Substitutions in a minibinder against a BED-type domain protein

The surface that the binder covered ran from a helix of the target into the strand and loop that follow it, with aromatic and aliphatic side chains in the middle and charged ones around the rim. The target was a BED-type domain-containing protein from Sulfodiicoccus acidiphilus, and the binder was a helical chain of 63 residues. All structures and binding outcomes described here were computed by a prediction model, and none was measured.

Target sequence: MGSGIETMVEKLVVPTVKVACGFKVEDNELIALVGFAMAPTSREVLTKVSFWLFKINGSVLKCGICDRGPLTRKGLFLHLTRVHREEVKALVRDELTRELKKVAHAGKADLL

Starting binder sequence: DEERRRRERAEREIERLIERLLRQRPAASEEERAEFRRALRRRVDGSAESLEILAEILRQMLQ

Predicted starting complex, target first:
Amino acid sequence: MGSGIETMVEKLVVPTVKVACGFKVEDNELIALVGFAMAPTSREVLTKVSFWLFKINGSVLKCGICDRGPLTRKGLFLHLTRVHREEVKALVRDELTRELKKVAHAGKADLL
Amino acid sequence: DEERRRRERAEREIERLIERLLRQRPAASEEERAEFRRALRRRVDGSAESLEILAEILRQMLQ
């Protein structure tokens, strides 16, 4: 399970950046990456992390991490994946860990 | 006046899109819902233009 989390983190980096840039990540794409069971949890991770990755000032996009801009959607995608890959990984790892703890605690609460 | 109406229309659309996203998360607590809304609102400067771009991004998340 521990090594499996890092594998999922790696798989979720690019999809997370896609969502942040306003590109679609299809459900079948996500299922292929992480499986049926983990796809809903992974969707939550993508969505929540993506909120940190962009800012919008007037009519232009900026990087949510370093404020570089103005950027197009494709420019933001390249910038995040090339300049901030490790930072995105860390954000994904932190959020995935939090989401998995919620699932575990909800299961324990149901047993009480 | 025209800018105010444009911004108000965009604000209403953002609220509708956020509510649709929150409905996809039925287990979320009231506090989690509030944080979700705050996190999104921090991403824009409040101009009509920025709200319209945020709406486009949110529509893609709902597709």
């Amino acid at each position: 399970m521990g090594s499996g989390i890092e594998t999922m983190v790696e798989k979720l980096v690019v999809p997370t950046v896609k969502v942040a840039c306003g590109f679609k990540v299809e459900d079948n794409e996500l299922i292929a990456l992480v499986g049926f069971a983990m796809a809903p949890t992974s969707r939550e991770v993508l969505t929540k992390v993506s909120f940190w990755l962009f800012k919008i000032n007037g009519s232009v996009l900026k990087c949510g991490i370093c404020d570089r801009g103005p950027l197009t959607r494709k420019g933001l995608f390249l910038h995040l994946t090339r300049v901030h890959r490790e930072e995105v990984k860390a954000l994904v790892r932190d959020e995935l860990t939090r989401e998995l703890k919620k699932v575990a605690h909800a299961g324990k609460a149901d047993l009480l | 006046d025209e800018e105010r109406r444009r911004r108000e229309r965009a604000e209403r659309e953002i609220e509708r899109l956020i509510e649709r996203l929150l409905r996809q998360r039925p287990a979320a607590s009231e506090e989690e819902r509030a944080e979700f809304r705050r996190a999104l609102r921090r991403r824009v400067d409040g101009s009509a233009e920025s709200l319209e771009i945020l709406a486009e991004i949110l529509r893609q998340m709902l597709q």

In the starting model, the binder's second helix lay against target Phe51, the following loop ran along the target strand at Ile56, and the third helix covered target Phe54. Each variant was compared with the parent sequence, meaning the best design up to that point.

The first variant changed arginine 43 to asparagine in that loop, and honestly, the prediction looked like a step backward. Arg43 had hydrogen-bonded to the backbone of target Phe51 and Phe54, paired its own backbone with Ile56, and rested against Phe54 and Lys55. Asparagine kept the hydrogen bonds but lost Lys55, while binder Arg42 picked up target Trp52. The shorter side chain may have covered less of the strand.

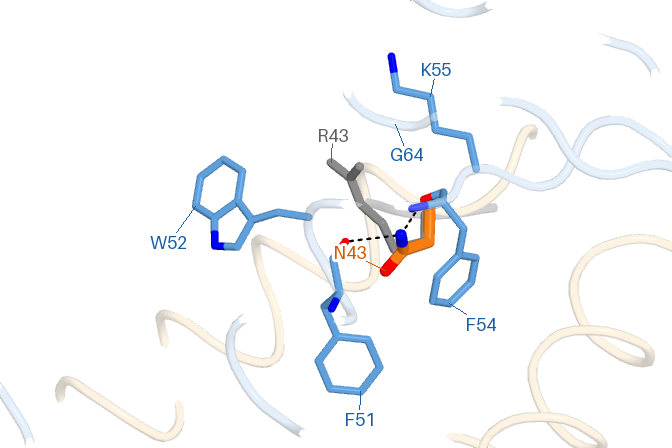
Arginine 43 to asparagine near target Phe51, Trp52, Phe54 and Lys55, with the old side chain gray, the new one orange and target residues blue. These views use one predicted model apiece and draw its polar contacts as dashes; the description keeps to bonds found in a majority of the models.

Alanine 39 to asparagine, in the second helix, was predicted to be favorable for binding. Ala39 had sat against target Phe51, whereas asparagine only grazed Phe51 and Trp52. A polar amide can lie at the exposed edge of an aromatic patch, but such light contacts did not explain the gain. Asn39 entered the parent sequence.

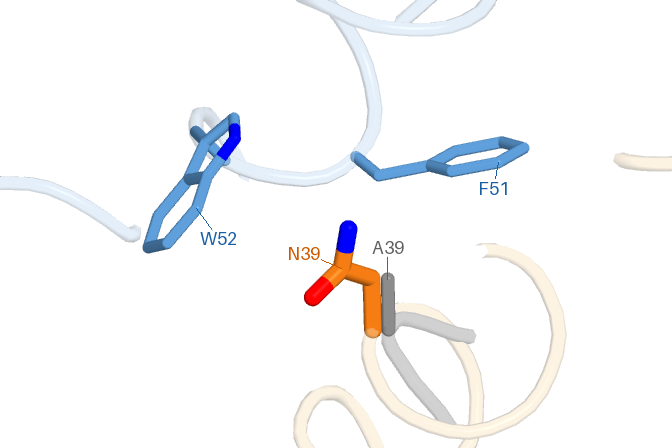
Alanine 39 to asparagine beside target Phe51 and Trp52.

Arginine 43 to asparagine was then tried alongside Asn39, and the calculation suggested poorer binding. The hydrogen bonds again survived, and binder Ser50 gained contact with target Gly58, but position 43 no longer packed against Phe51. Lost packing was again a plausible cause, and arginine stayed.

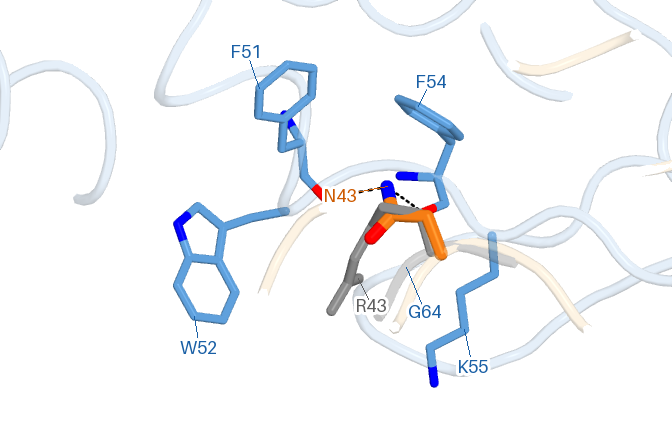
Arginine 43 to asparagine near target Phe51, Phe54 and Lys55.

With isoleucine 53 to phenylalanine, in the third helix, predicted affinity was severely compromised. Ile53 had fitted against target Ile56 and Ser59, and the variant could not be placed on the target with confidence. Both residues are hydrophobic, so shape was the likelier problem, with a rigid ring too large for the space that isoleucine filled.

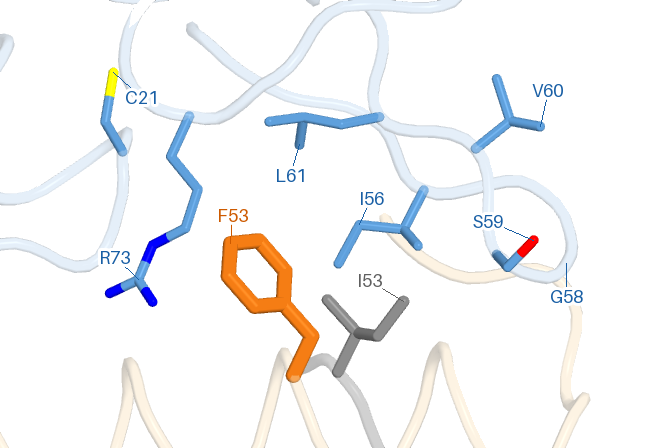
Isoleucine 53 to phenylalanine among target Ile56, Gly58, Ser59 and Arg73.

Modeling suggested that changing leucine 40 to asparagine cost the binder much of its affinity. Leu40, in the second helix, had lain against target Phe51, and with asparagine no reliable complex emerged. An amide in this greasy spot would probably give up water without finding a hydrogen-bond partner.

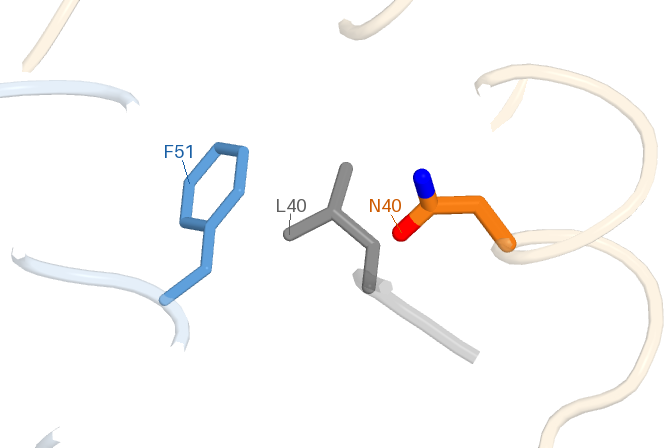
Leucine 40 to asparagine at target Phe51, with the variant laid onto the earlier design's pose.

The glutamate 32 to valine variant looked like a long step backward in the prediction. Glu32, in the second helix, had formed a salt bridge with target Lys102, and without it the binder's position became uncertain. Valine cannot pair with lysine and is also a poorer helix former, so either effect could have contributed.

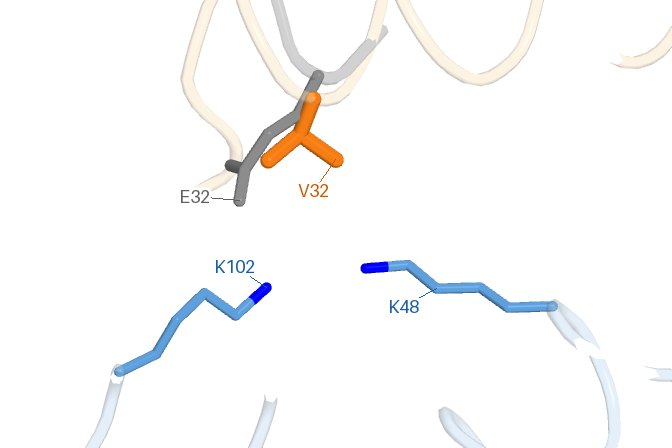
Glutamate 32 to valine with target Lys48 and Lys102.

Serine 50 to alanine, in the third helix, came out unfavorable in the model. Ser50 had touched target Ile56 and made a backbone hydrogen bond with Gly58. Alanine kept both and added packing against Gly58, so the contacts offered no reason for the decline. The parent sequence was unchanged.

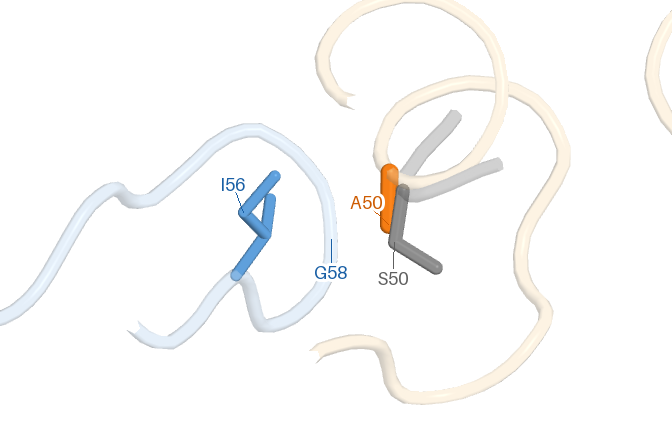
Serine 50 to alanine beside target Ile56 and Gly58.

For leucine 54 to glutamine together with glutamate 56 to glutamine, the calculation suggested far poorer binding. In the third helix, Leu54 had rested on target Phe54, and Glu56 had lain against Arg73 in a salt bridge. The variant had no dependable binding position. It made a hydrophobic contact polar and neutralized a charge at once, and this result alone could not divide the blame.

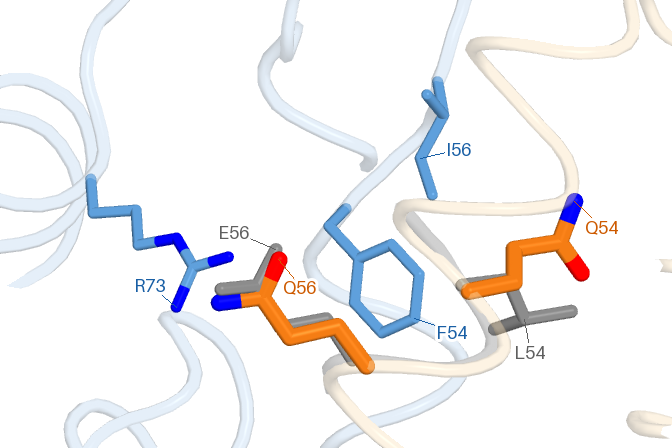
Leucine 54 and glutamate 56 to glutamine near target Phe54, Ile56 and Arg73, with the variant laid onto the earlier design's pose.

When leucine 40 to alanine was combined with arginine 43 to asparagine, predicted affinity was greatly improved. Ala40 still touched target Phe51. Asn43 kept the hydrogen bonds to the backbone of Phe51, Phe54 and Ile56, and packed against Phe54 and Lys55 where arginine had packed against Phe51 and Phe54. Binder Asn39 now settled onto Phe51, and Arg42 onto Trp52.

Asn43 alone had fared worse on this same parent sequence, so Ala40 made the difference in its presence, although Ala40 was never tested by itself. Perhaps the smaller side chains let the helix seat more closely on the aromatic patch, with alanine preserving the nonpolar character that Asn40 had lacked. Both substitutions were carried forward.

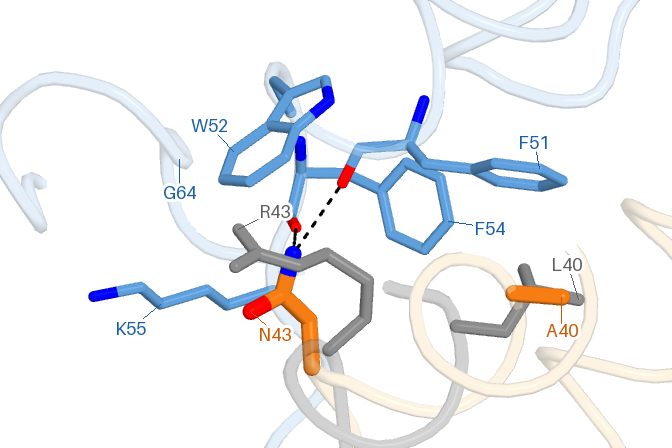
Leucine 40 to alanine and arginine 43 to asparagine near target Phe51, Trp52, Phe54 and Lys55.

On changing serine 50 to arginine, the modeled binder lost affinity sharply. Ser50 had been tucked against target Ile56 and Gly58, close enough for a backbone hydrogen bond to the glycine, and the variant found no convincing pose. So close an approach probably left no room for a long, charged side chain.

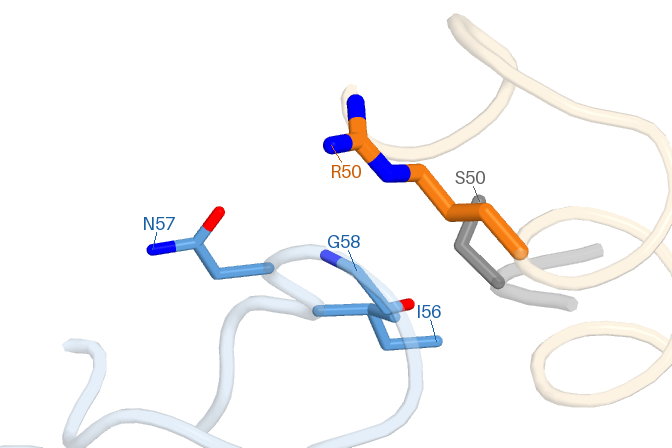
Serine 50 to arginine beside target Ile56, Asn57 and Gly58.

Leucine 54 to alanine also looked like a major setback in the prediction. Leucine had covered target Phe54, and with alanine the complex could not be modeled reliably. A methyl group presumably fell short of the ring, and may have supported the binder's own fold less well. Taken with the earlier glutamine variant, this suggested that the position needed nonpolar bulk.

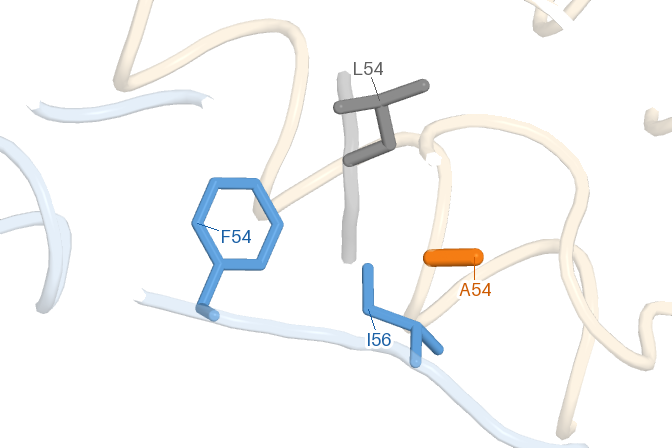
Leucine 54 to alanine near target Phe54 and Ile56.

Arginine 41 to tyrosine, in the second helix, was computed to be favorable. Neither residue made a steady contact with the target, although binder Phe36 gained packing against target Lys48. The effect was presumably indirect, perhaps a small adjustment of the helix, and the contacts did not establish its cause. Tyr41 joined the parent sequence.

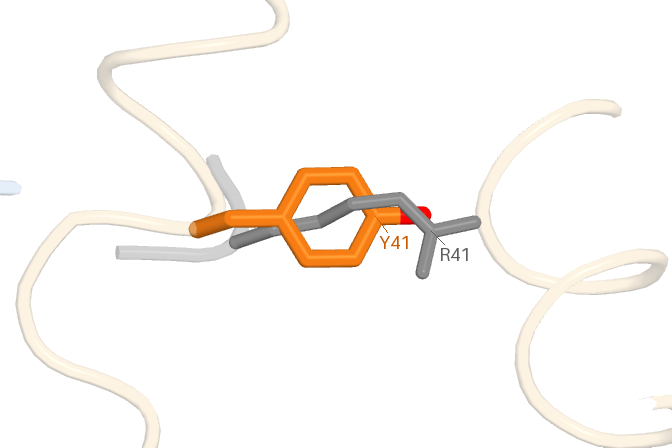
Arginine 41 to tyrosine, with no target residue close enough to be drawn.

The calculation for glutamate 56 to methionine suggested essentially unchanged binding. The salt bridge to target Arg73 gave way to methionine lying against the same arginine, and this packing may have made up for the lost charge pair. The charge thus seemed dispensable, which pointed toward position 54 in the earlier double glutamine variant without proving it. Glu56 was retained.

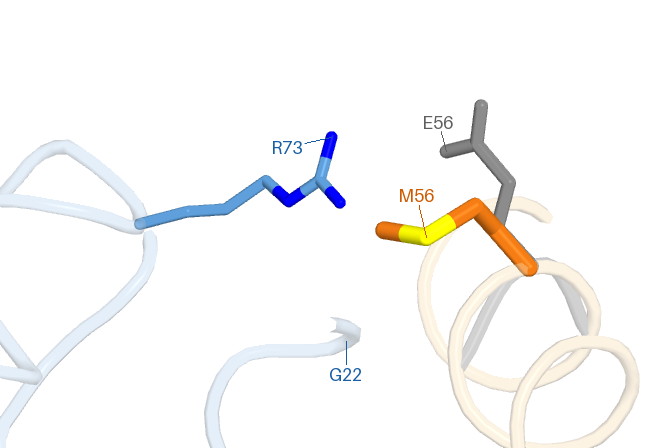
Glutamate 56 to methionine with target Gly22 and Arg73.

Serine 50 to alanine was tried on the current parent sequence, and this time predicted affinity was about unaltered. Alanine reproduced the packing against target Ile56 and Gly58 and the backbone hydrogen bond to Gly58, which needs no hydroxyl. The earlier penalty apparently depended on the surrounding sequence. With nothing gained, serine stayed.

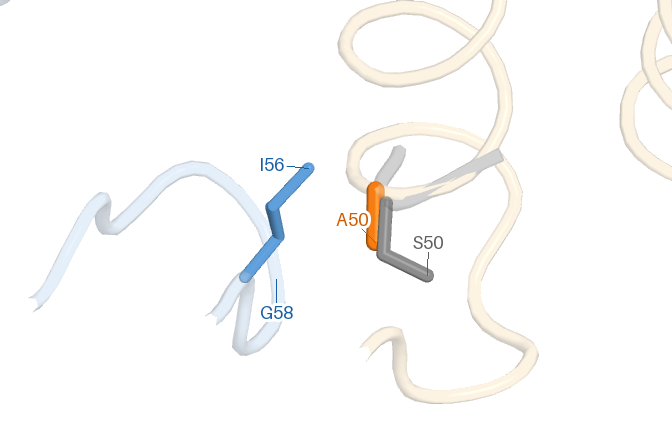
Serine 50 to alanine against target Ile56 and Gly58.

Modeling suggested that valine 44 to methionine, made together with aspartate 45 to phenylalanine, cost a great deal of affinity. Val44 had packed against target Ile56, while Asp45 had paired its backbone with Ile56, touched Asn57 and hydrogen-bonded to the backbone of Gly58. Met44 made no steady contact, and Phe45 only brushed Ile56.

The disturbance spread along the binder. Asn43 traded its hydrogen bonds to the backbone of target Phe51 and Phe54 for contacts with Ile56, Arg42 bonded to the Phe51 backbone instead, and Phe36 left Lys48. The loop seemed to have slipped along the strand, though neither substitution could be singled out as the cause.

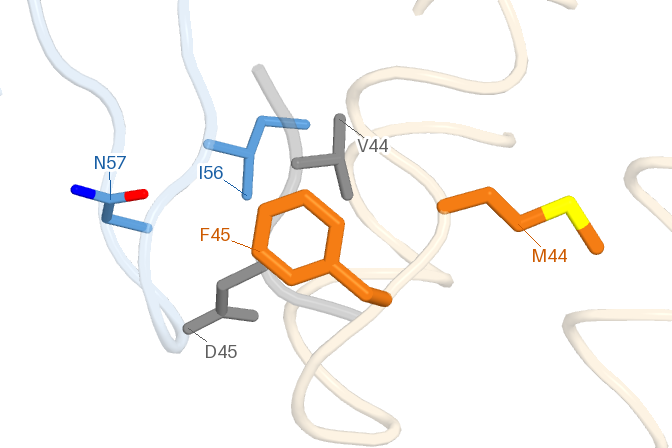
Valine 44 to methionine and aspartate 45 to phenylalanine near target Ile56 and Asn57, with the old binder laid onto the new pose.

Arginine 9 to alanine, paired with serine 50 to alanine, looked like a wash in the prediction. Position 9, in the first helix, had no steady target contact with either side chain, and Ala50 again kept the contacts with target Ile56 and Gly58. Since Ala50 alone had been neutral here, Arg9 appeared to matter little. Neither substitution was kept.

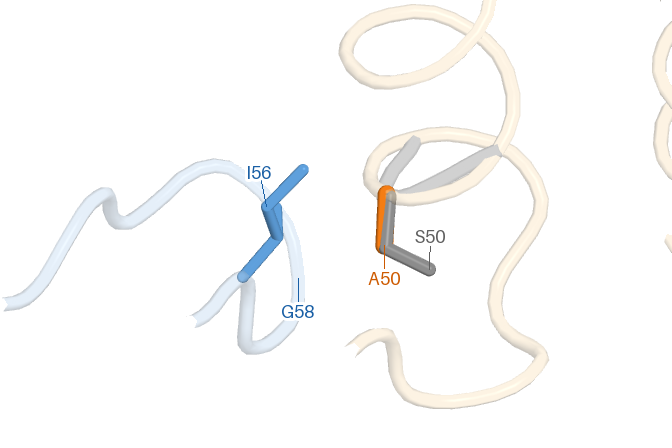
Serine 50 to alanine beside target Ile56 and Gly58, in the variant that also carried arginine 9 to alanine.

Alanine 28 to methionine, in the loop before the second helix, had no appreciable predicted effect. Ala28 had made no steady contact, and methionine just reached target Glu44 and Lys48. A flexible hydrophobic chain skimming charged, exposed residues probably buried too little to help, and it was not adopted.

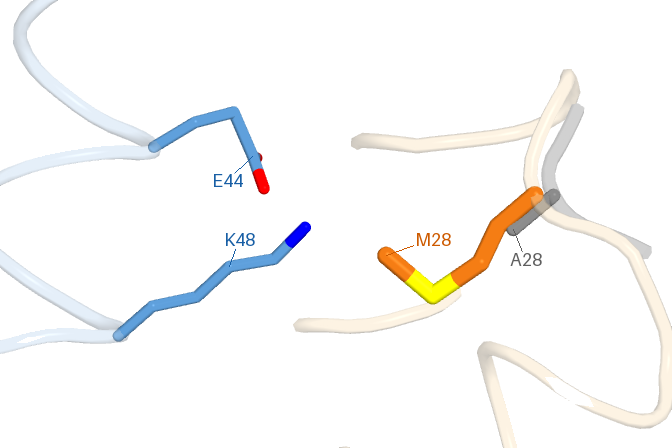
Alanine 28 to methionine near target Glu44 and Lys48.

The best design overall was the variant that introduced Tyr41 on top of Asn39, Ala40 and Asn43. It was predicted to bind far better than the starting design, with a confidently modeled interface.

Final binder sequence: DEERRRRERAEREIERLIERLLRQRPAASEEERAEFRRNAYRNVDGSAESLEILAEILRQMLQ

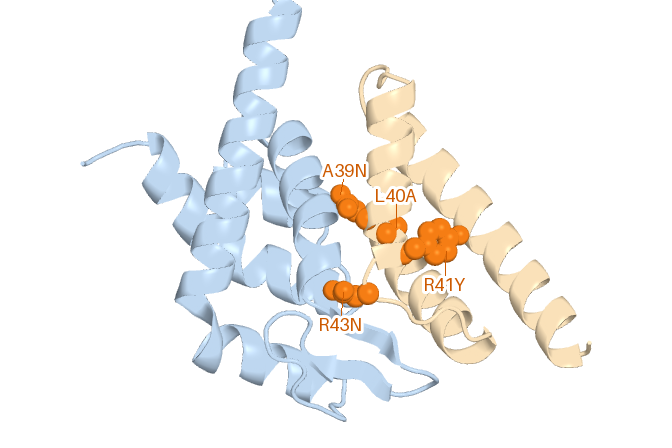
The whole final complex, with the target pale blue, the binder pale orange and the side chains that differ from the start shown as orange spheres.

For this target, the predictions favored close, nonpolar cover of Phe51, Phe54 and Ile56. Binder Phe36, Asn39, Ala40, Leu58 and Met61 surrounded target Phe51, with Arg42 on neighboring Trp52. Position 40 did best as alanine together with Asn43, whereas Asn43 beside Leu40 was disfavored. Position 54 called for a leucine-sized hydrophobe against target Phe54, position 53 for an aliphatic side chain against Ile56, and position 50 for a small residue, preferably serine, against Gly58.

The predictions also favored keeping Asn43, Val44 and Asp45 aligned with the target's backbone, and Glu32 paired with target Lys102. Position 56 accepted glutamate or methionine against target Arg73, and tyrosine was preferred at 41 without a direct contact. The changes to avoid were an amide at 40, valine at 32, a ring at 53, a long charged side chain at 50, a small or polar residue at 54, and larger hydrophobes at 44 and 45 together.